The target was the Activator of Hsp90 ATPase homologue 1/2-like C-terminal domain-containing protein from Edaphobacter.

Target sequence: MAAVVEQAEGKGLKLELTRVIKASRERVFDVWTRPEFVRQWFGGEVRPCSRAEADPRAGGTYLFEMTGTTGGSGTDVSTSRVTGRYVTVNPFDLLVFTWCGDWNPTEESLVTVALRDVDGGTEIKLTQERFATEASRDAHRNGWTGPLDKLVRFAETK

Starting minibinder sequence: SRRRRLAAFLFDLDLEEFMRLMRELEREFRRRFPGASEEDRRRFASFIGDLTWDFMFFLGRRFFR

Structure prediction before any mutation:
Amino acid sequence: MAAVVEQAEGKGLKLELTRVIKASRERVFDVWTRPEFVRQWFGGEVRPCSRAEADPRAGGTYLFEMTGTTGGSGTDVSTSRVTGRYVTVNPFDLLVFTWCGDWNPTEESLVTVALRDVDGGTEIKLTQERFATEASRDAHRNGWTGPLDKLVRFAETK
Amino acid sequence: SRRRRLAAFLFDLDLEEFMRLMRELEREFRRRFPGASEEDRRRFASFIGDLTWDFMFFLGRRFFR
């Protein structure tokens, strides 16, 4: 039995982000799990979400797609996808799902979204772990900034 | 154009080099604008985040095609 491999690699390659959202846990959970809501916040400024599909139950799959232009001409359209599988879906407390971007298909990371009530709304704690490299972890930490800010704004809008 | 020159420069970086550049930009922002408002700090972080997200997508296309 290999107890040996879980050492420093897994522990050092994590990120954690926290937001407080002026909305109920139920609303915030829906924003993460309903594809029509995911389309409103996922993706970046240049490549917004163009397609979202989700079966938010343990063992269900999801696909989020971003479409935009590449190169210098502005006519090369390209699409990127994040795909994964839900591991845990506990409304309205906890969401755990795998994460694989098609730009780095050999890296499968794990995202945990934990929600709890706080004064003024819901605290979301996002962790992501099992990155293959520090550069990938740091890039995802940076990359979550925009989408999470959009998520907060969307969730606070009725 | 300046946008084309920037894009060409970024295409020459791997992810590790790109992330070092992003950390340098963050340090330079703090050094040059120590009195930046919270709003300006958030705008800068968002810019860095969007640039990083787009770089990951573009870099992956190069390595997996």

All structures and binding outcomes here were predicted, with no experimental measurements behind them.

The A7G/M56P variant looked, in prediction, like a far worse binder than the starting design, the first incumbent. Binder Met56, in helix 2, had packed against target Ala139 and His140, whereas proline met Trp103 instead. Position 7, in helix 1, made no steady contact either way. Proline and glycine both tend to destabilize helices, so either may have contributed.

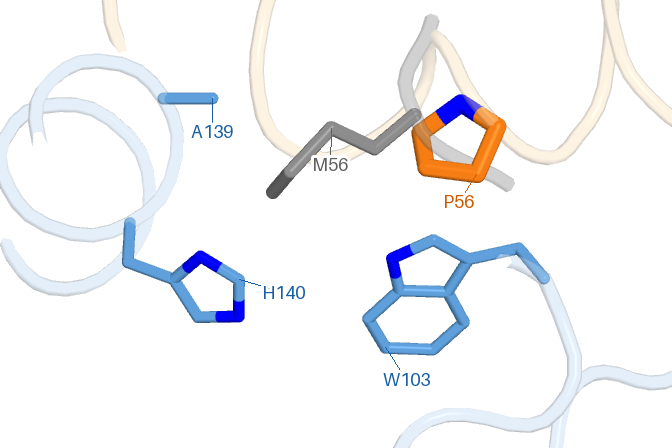
M56P near target Trp103, Ala139 and His140, with the old side chain gray, the new one orange and target residues blue. Throughout, dashed lines are the polar contacts of just the one model drawn; the text follows the consensus of the predictions, so the two can differ.

R4Q was flagged as probably making no difference to predicted affinity. Neither arginine nor glutamine at this helix 1 position touched the target steadily, so the charge seemed dispensable.

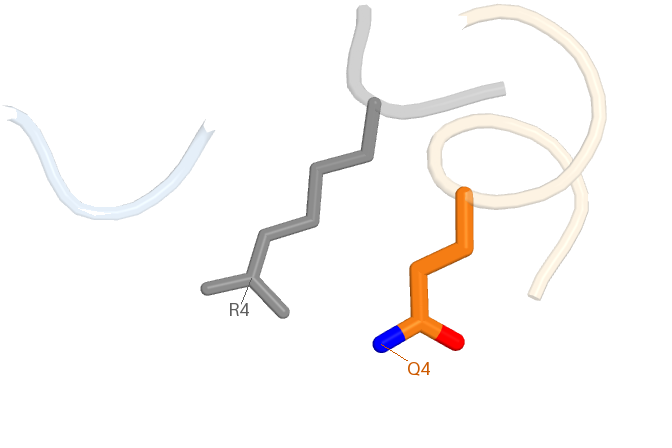
R4Q, with the old binder laid onto the new pose and no target residue close enough to draw.

D54Q/R61Y left predicted binding essentially unchanged. In binder helix 2, Asp54 had formed a salt bridge with target Arg47, and Arg61 a hydrogen bond to the backbone of target Thr79. Gln54 instead rested against target Val46, and Tyr61 only grazed Thr70. A new hydrogen bond from binder Trp53 to the target's Gly143 backbone may have compensated.

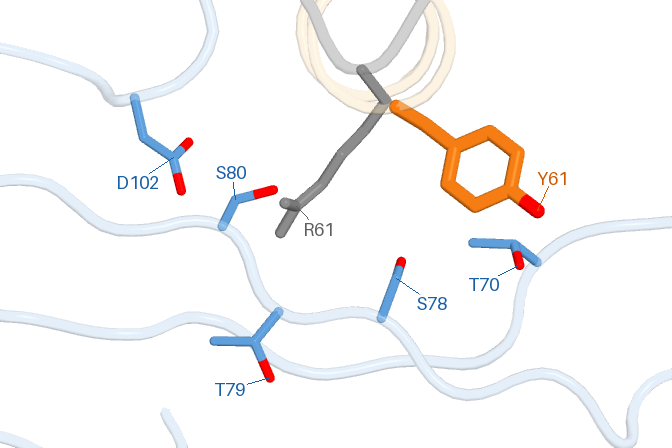
R61Y near target Thr70, Ser78, Thr79 and Ser80.

The binder with L15F/F57L was a weaker predicted hit than the incumbent. In helix 1, Phe15 kept leucine's contact with target Ala135 but exchanged Ser136 for Ala139. In helix 2, Leu57 kept phenylalanine's contact with target Ser80 and added Arg47 and Trp103. The pose shifted, separating binder Met56 from target His140 and breaking binder Arg61's hydrogen bond. The new contacts apparently did not make up for a poorer fit.

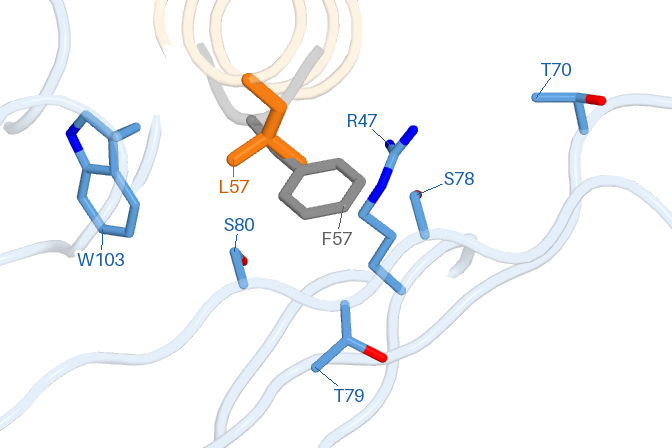
F57L near target Arg47, Ser80 and Trp103.

D54L was predicted to make the binder engage the target no differently. Leucine gave up the salt bridge to target Arg47 and only brushed Thr70. The pose shifted and traded contacts, with binder Asp50 gaining a hydrogen bond to the target's Glu45 backbone and binder Phe64 leaving Trp103. The salt bridge thus seemed replaceable.

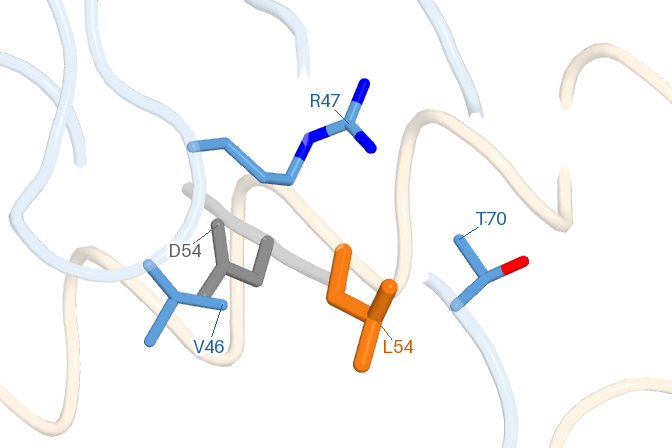
D54L near target Val46, Arg47 and Thr70.

Judged against the incumbent, the E28D/W53M variant had a firmer predicted hold, and it became the new incumbent. Binder Trp53, in helix 2, had packed against target Phe42, Met66 and Gly143. Methionine kept only Gly143, and the pose shifted. A slimmer, flexible side chain may have let the helix seat better. Position 28, in helix 1, had no steady contact before or after, but its contribution was not tested separately.

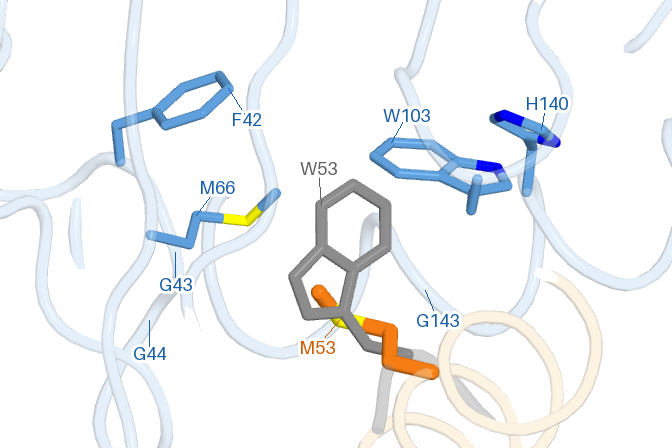
W53M near target Phe42, Met66, Trp103 and Gly143.

The M53G/R65P variant looked like a worse binder than the incumbent in the model. Gly53 formed a backbone hydrogen bond to target Arg47 but lacked methionine's packing against Gly143, and binder Phe57 moved from target Met66 and Trp103 to Thr70 and Ser78. The binder's terminal residue 65 made no steady contact in either form. Removing the side chain at 53 probably cost both packing and helix stability.

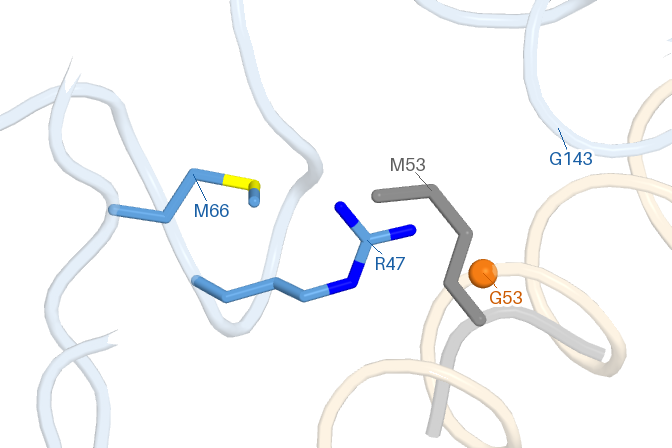
M53G near target Arg47, Met66 and Gly143.

D54N was flagged as probably neutral for predicted affinity. Asparagine replaced the salt bridge to target Arg47 with a hydrogen bond, again suggesting that binder position 54 needed no charge. Elsewhere, binder Arg42 paired with target Asp149 but also approached the like-charged Arg19.

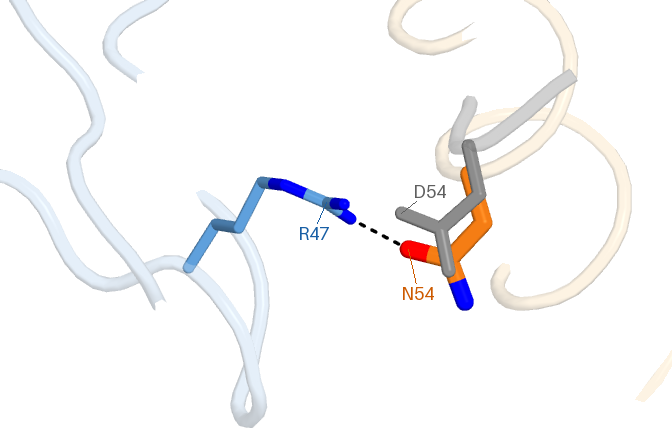
D54N beside target Arg47.

E16P/S46A strengthened predicted binding, and both substitutions were carried forward. Pro16, in binder helix 1, lay against target Ala135 as glutamate had. Ala46, in helix 2, retained serine's light touch on target Thr145 and also grazed Gly146, while binder Met53 gained packing with target Trp103. Alanine favors helices, and both new side chains may have suited these small target residues by being compact and nonpolar. Neither could be credited alone.

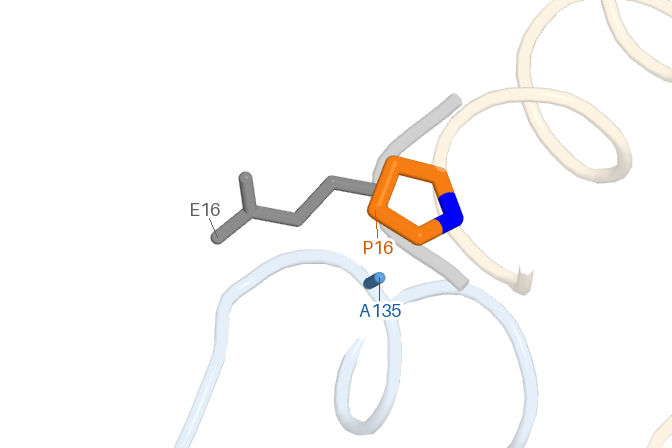
E16P beside target Ala135.

The binder with M19F/F64D was a far weaker predicted hit than the incumbent. In helix 1, Phe19 kept methionine's contacts with target Asp138 and Ala139 and added Ala135, but binder Leu15 and Pro16 lost packing and Arg23 lost its salt bridge to target Asp138. At the end of helix 2, Phe64 had covered the target loop of Trp103, Asn104 and Pro105, where aspartate made no steady contact. Crowding at one site and lost aromatic packing at the other were both plausible causes.

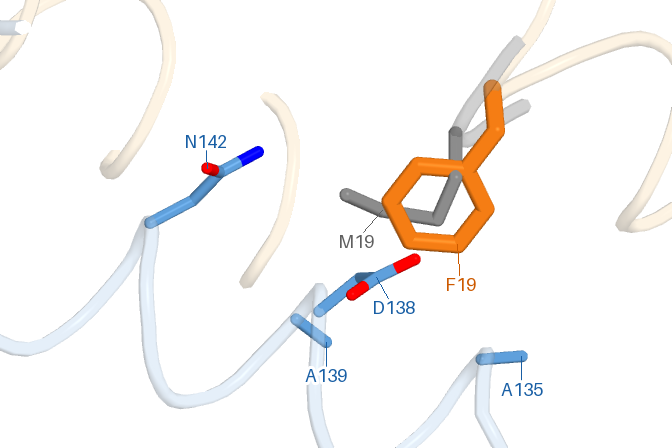
M19F near target Ala135, Asp138, Ala139 and Asn142.

G49N was predicted to make the binder engage the target far worse. Gly49, in helix 2, had lain lightly against target Asn142 and Gly143, and asparagine formed hydrogen bonds to their backbone. However, binder Leu15, Met53 and Met56 lost contact with target Ala139, Trp103 and His140, respectively. The added side chain probably wedged the helices apart, costing more than its hydrogen bonds returned.

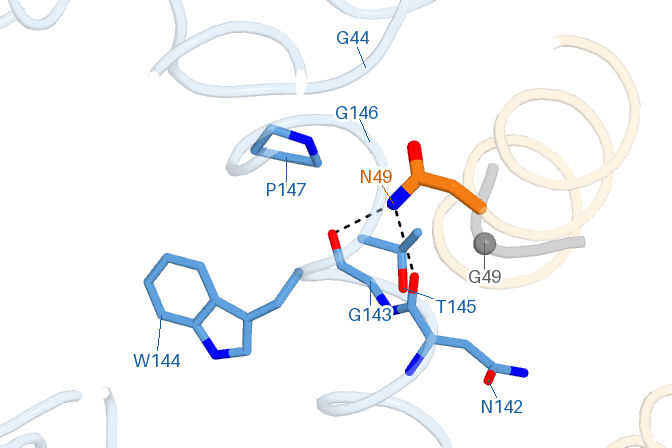
G49N near target Gly44, Asn142, Gly143 and Gly146.

Judged against the incumbent, the D12N variant's predicted hold was neither firmer nor looser. This helix 1 position made no steady target contact with or without its charge.

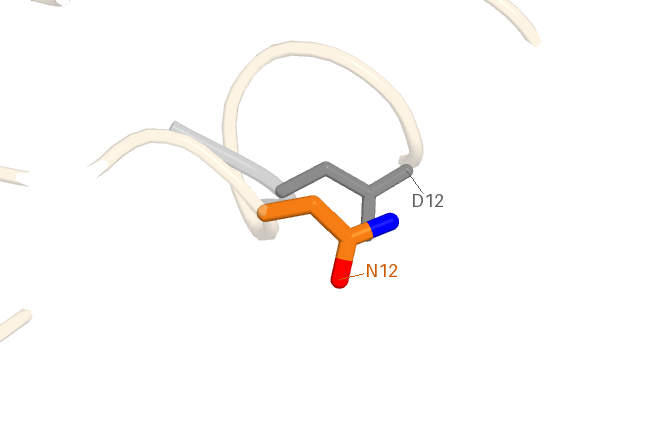
D12N, with no target residue close enough to draw.

The D14H variant looked like a better binder in prediction and became the incumbent. Neither aspartate nor histidine touched the target steadily, yet the rest of helix 1 gained packing: binder Arg4 with target Pro105, Ala8 with Thr106, and Phe11 with Trp103. The effect was apparently indirect, perhaps a change in how helix 1 settled against that loop.

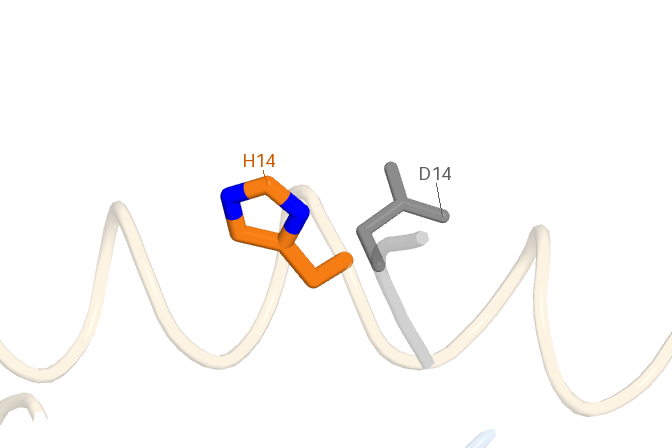
D14H, with no target residue close enough to draw.

R4E/F11Y was flagged as unlikely to alter predicted affinity. Binder Arg4 had packed against target Pro105 and Thr106, which glutamate only skimmed. Tyr11 preserved phenylalanine's contacts with target Trp103 and Asn104, presumably through the shared aromatic ring. Binder Met53 and Met56 lost some packing while Asp50 gained contact with target Val46.

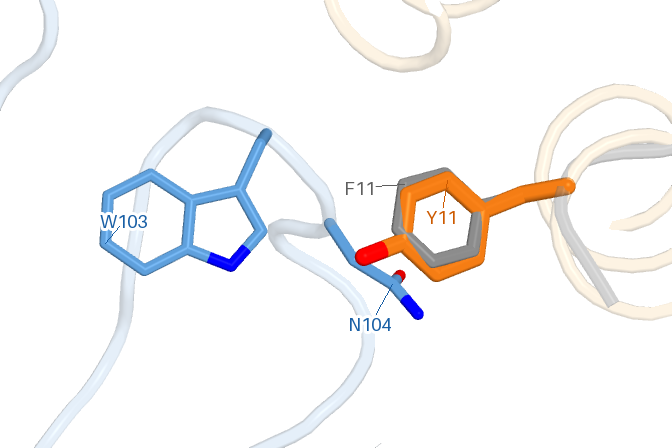
F11Y beside target Trp103 and Asn104.

R4E/E26Q left predicted binding about where it was. Glu4 again loosened the binder's contact with target Pro105 and Thr106, and Gln26, also in helix 1, grazed target Asn142 as glutamate had. Both positions seemed too peripheral for charge to matter much.

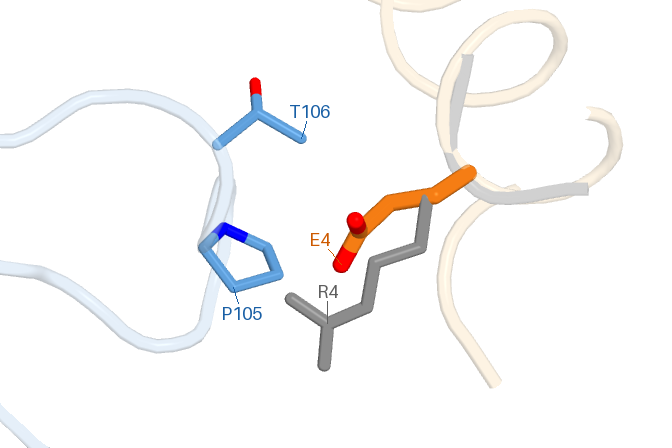
R4E beside target Pro105 and Thr106.

The binder with F11Y/D12N was a predicted hit comparable to the incumbent. Tyr11 again kept the packing with target Trp103 and Asn104, while Asn12, like aspartate in this incumbent, only brushed target Asn104 and Thr133. Conserving shape appeared sufficient at both positions.

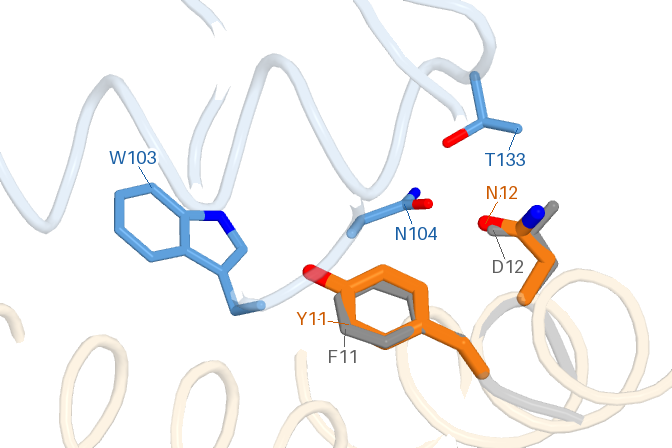
F11Y/D12N near target Trp103, Asn104 and Thr133.

A46R/F64L was predicted to make the binder engage the target far worse. Where alanine had only skimmed the target helix, Arg46 pressed on Gly146 and formed a salt bridge with Asp149, but also approached the target's positive Arg153. Leu64 kept target Trp103 and Asn104 but lost phenylalanine's reach to Pro105 and Thr106, and binder Arg4 and Ala8 also lost packing on that loop. Bulk and repulsion at 46, reduced coverage at 64, or both could have been responsible.

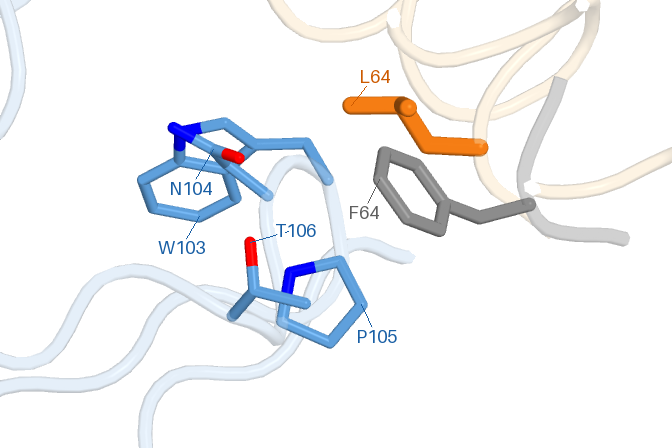
F64L near target Trp103, Asn104, Pro105 and Thr106.

Judged against the incumbent, the F11D variant's predicted hold was far looser. Aspartate lost phenylalanine's packing against target Trp103 and Asn104, and binder Arg4, Ala8 and Phe64 also lost contacts with the same loop. Since tyrosine had been tolerated, an aromatic ring at position 11 probably anchored this part of the interface in a way that a short, charged side chain could not.

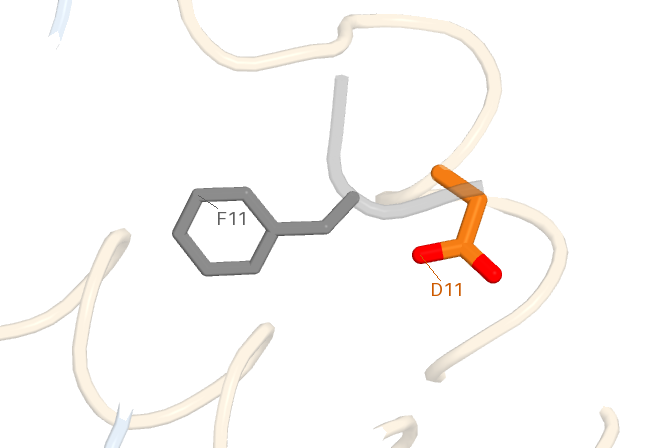
F11D, with the old binder laid onto the new pose and no target residue close enough to draw.

The best design overall carried D14H/E16P/E28D/S46A/W53M. It was predicted to bind far better than the starting design, with a confidently modelled interface.

Final sequence: SRRRRLAAFLFDLHLPEFMRLMRELERDFRRRFPGASEEDRRRFAAFIGDLTMDFMFFLGRRFFR

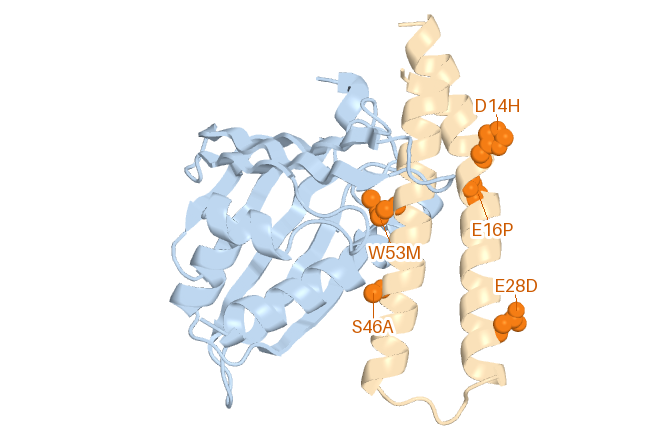
The final complex, with the target pale blue, the binder pale orange and side chains that differ from the start as orange spheres.

The predictions favored a binder that covered two target surfaces with mostly nonpolar side chains. The first was the loop from Trp103 to Thr106. Binder Phe11 and Phe64 lay against it, and Met53, Met56 and Phe57 also gathered around Trp103, with Phe57 extending to target Met66 and Ser80. Position 11 appeared to need an aromatic ring, either phenylalanine or tyrosine. Phenylalanine also seemed preferable at 64, although it was only ever replaced alongside another substitution.

The second surface was the target helix from Ala135 to Gly146, whose alanines and glycines allowed a close approach. Binder Leu15, Pro16, Met19, Thr52 and Met56 packed there, with Thr52 also hydrogen bonding to target Asn142. The predictions favored glycine at binder position 49 and, on the evidence of paired substitutions, alanine at 46 and methionine over tryptophan or glycine at 53. Histidine was favored over aspartate at 14 despite making no steady contact.

Charge mattered little at binder positions 4, 12, 26 and 54, even where it supplied the salt bridge to target Arg47. The changes to avoid were those seen in the weaker predictions: added bulk facing the target helix, loss of aromatic rings over the Trp103 loop, and proline or glycine introduced into the core of helix 2. A new hydrogen bond or salt bridge did not rescue variants in which the surrounding packing was lost.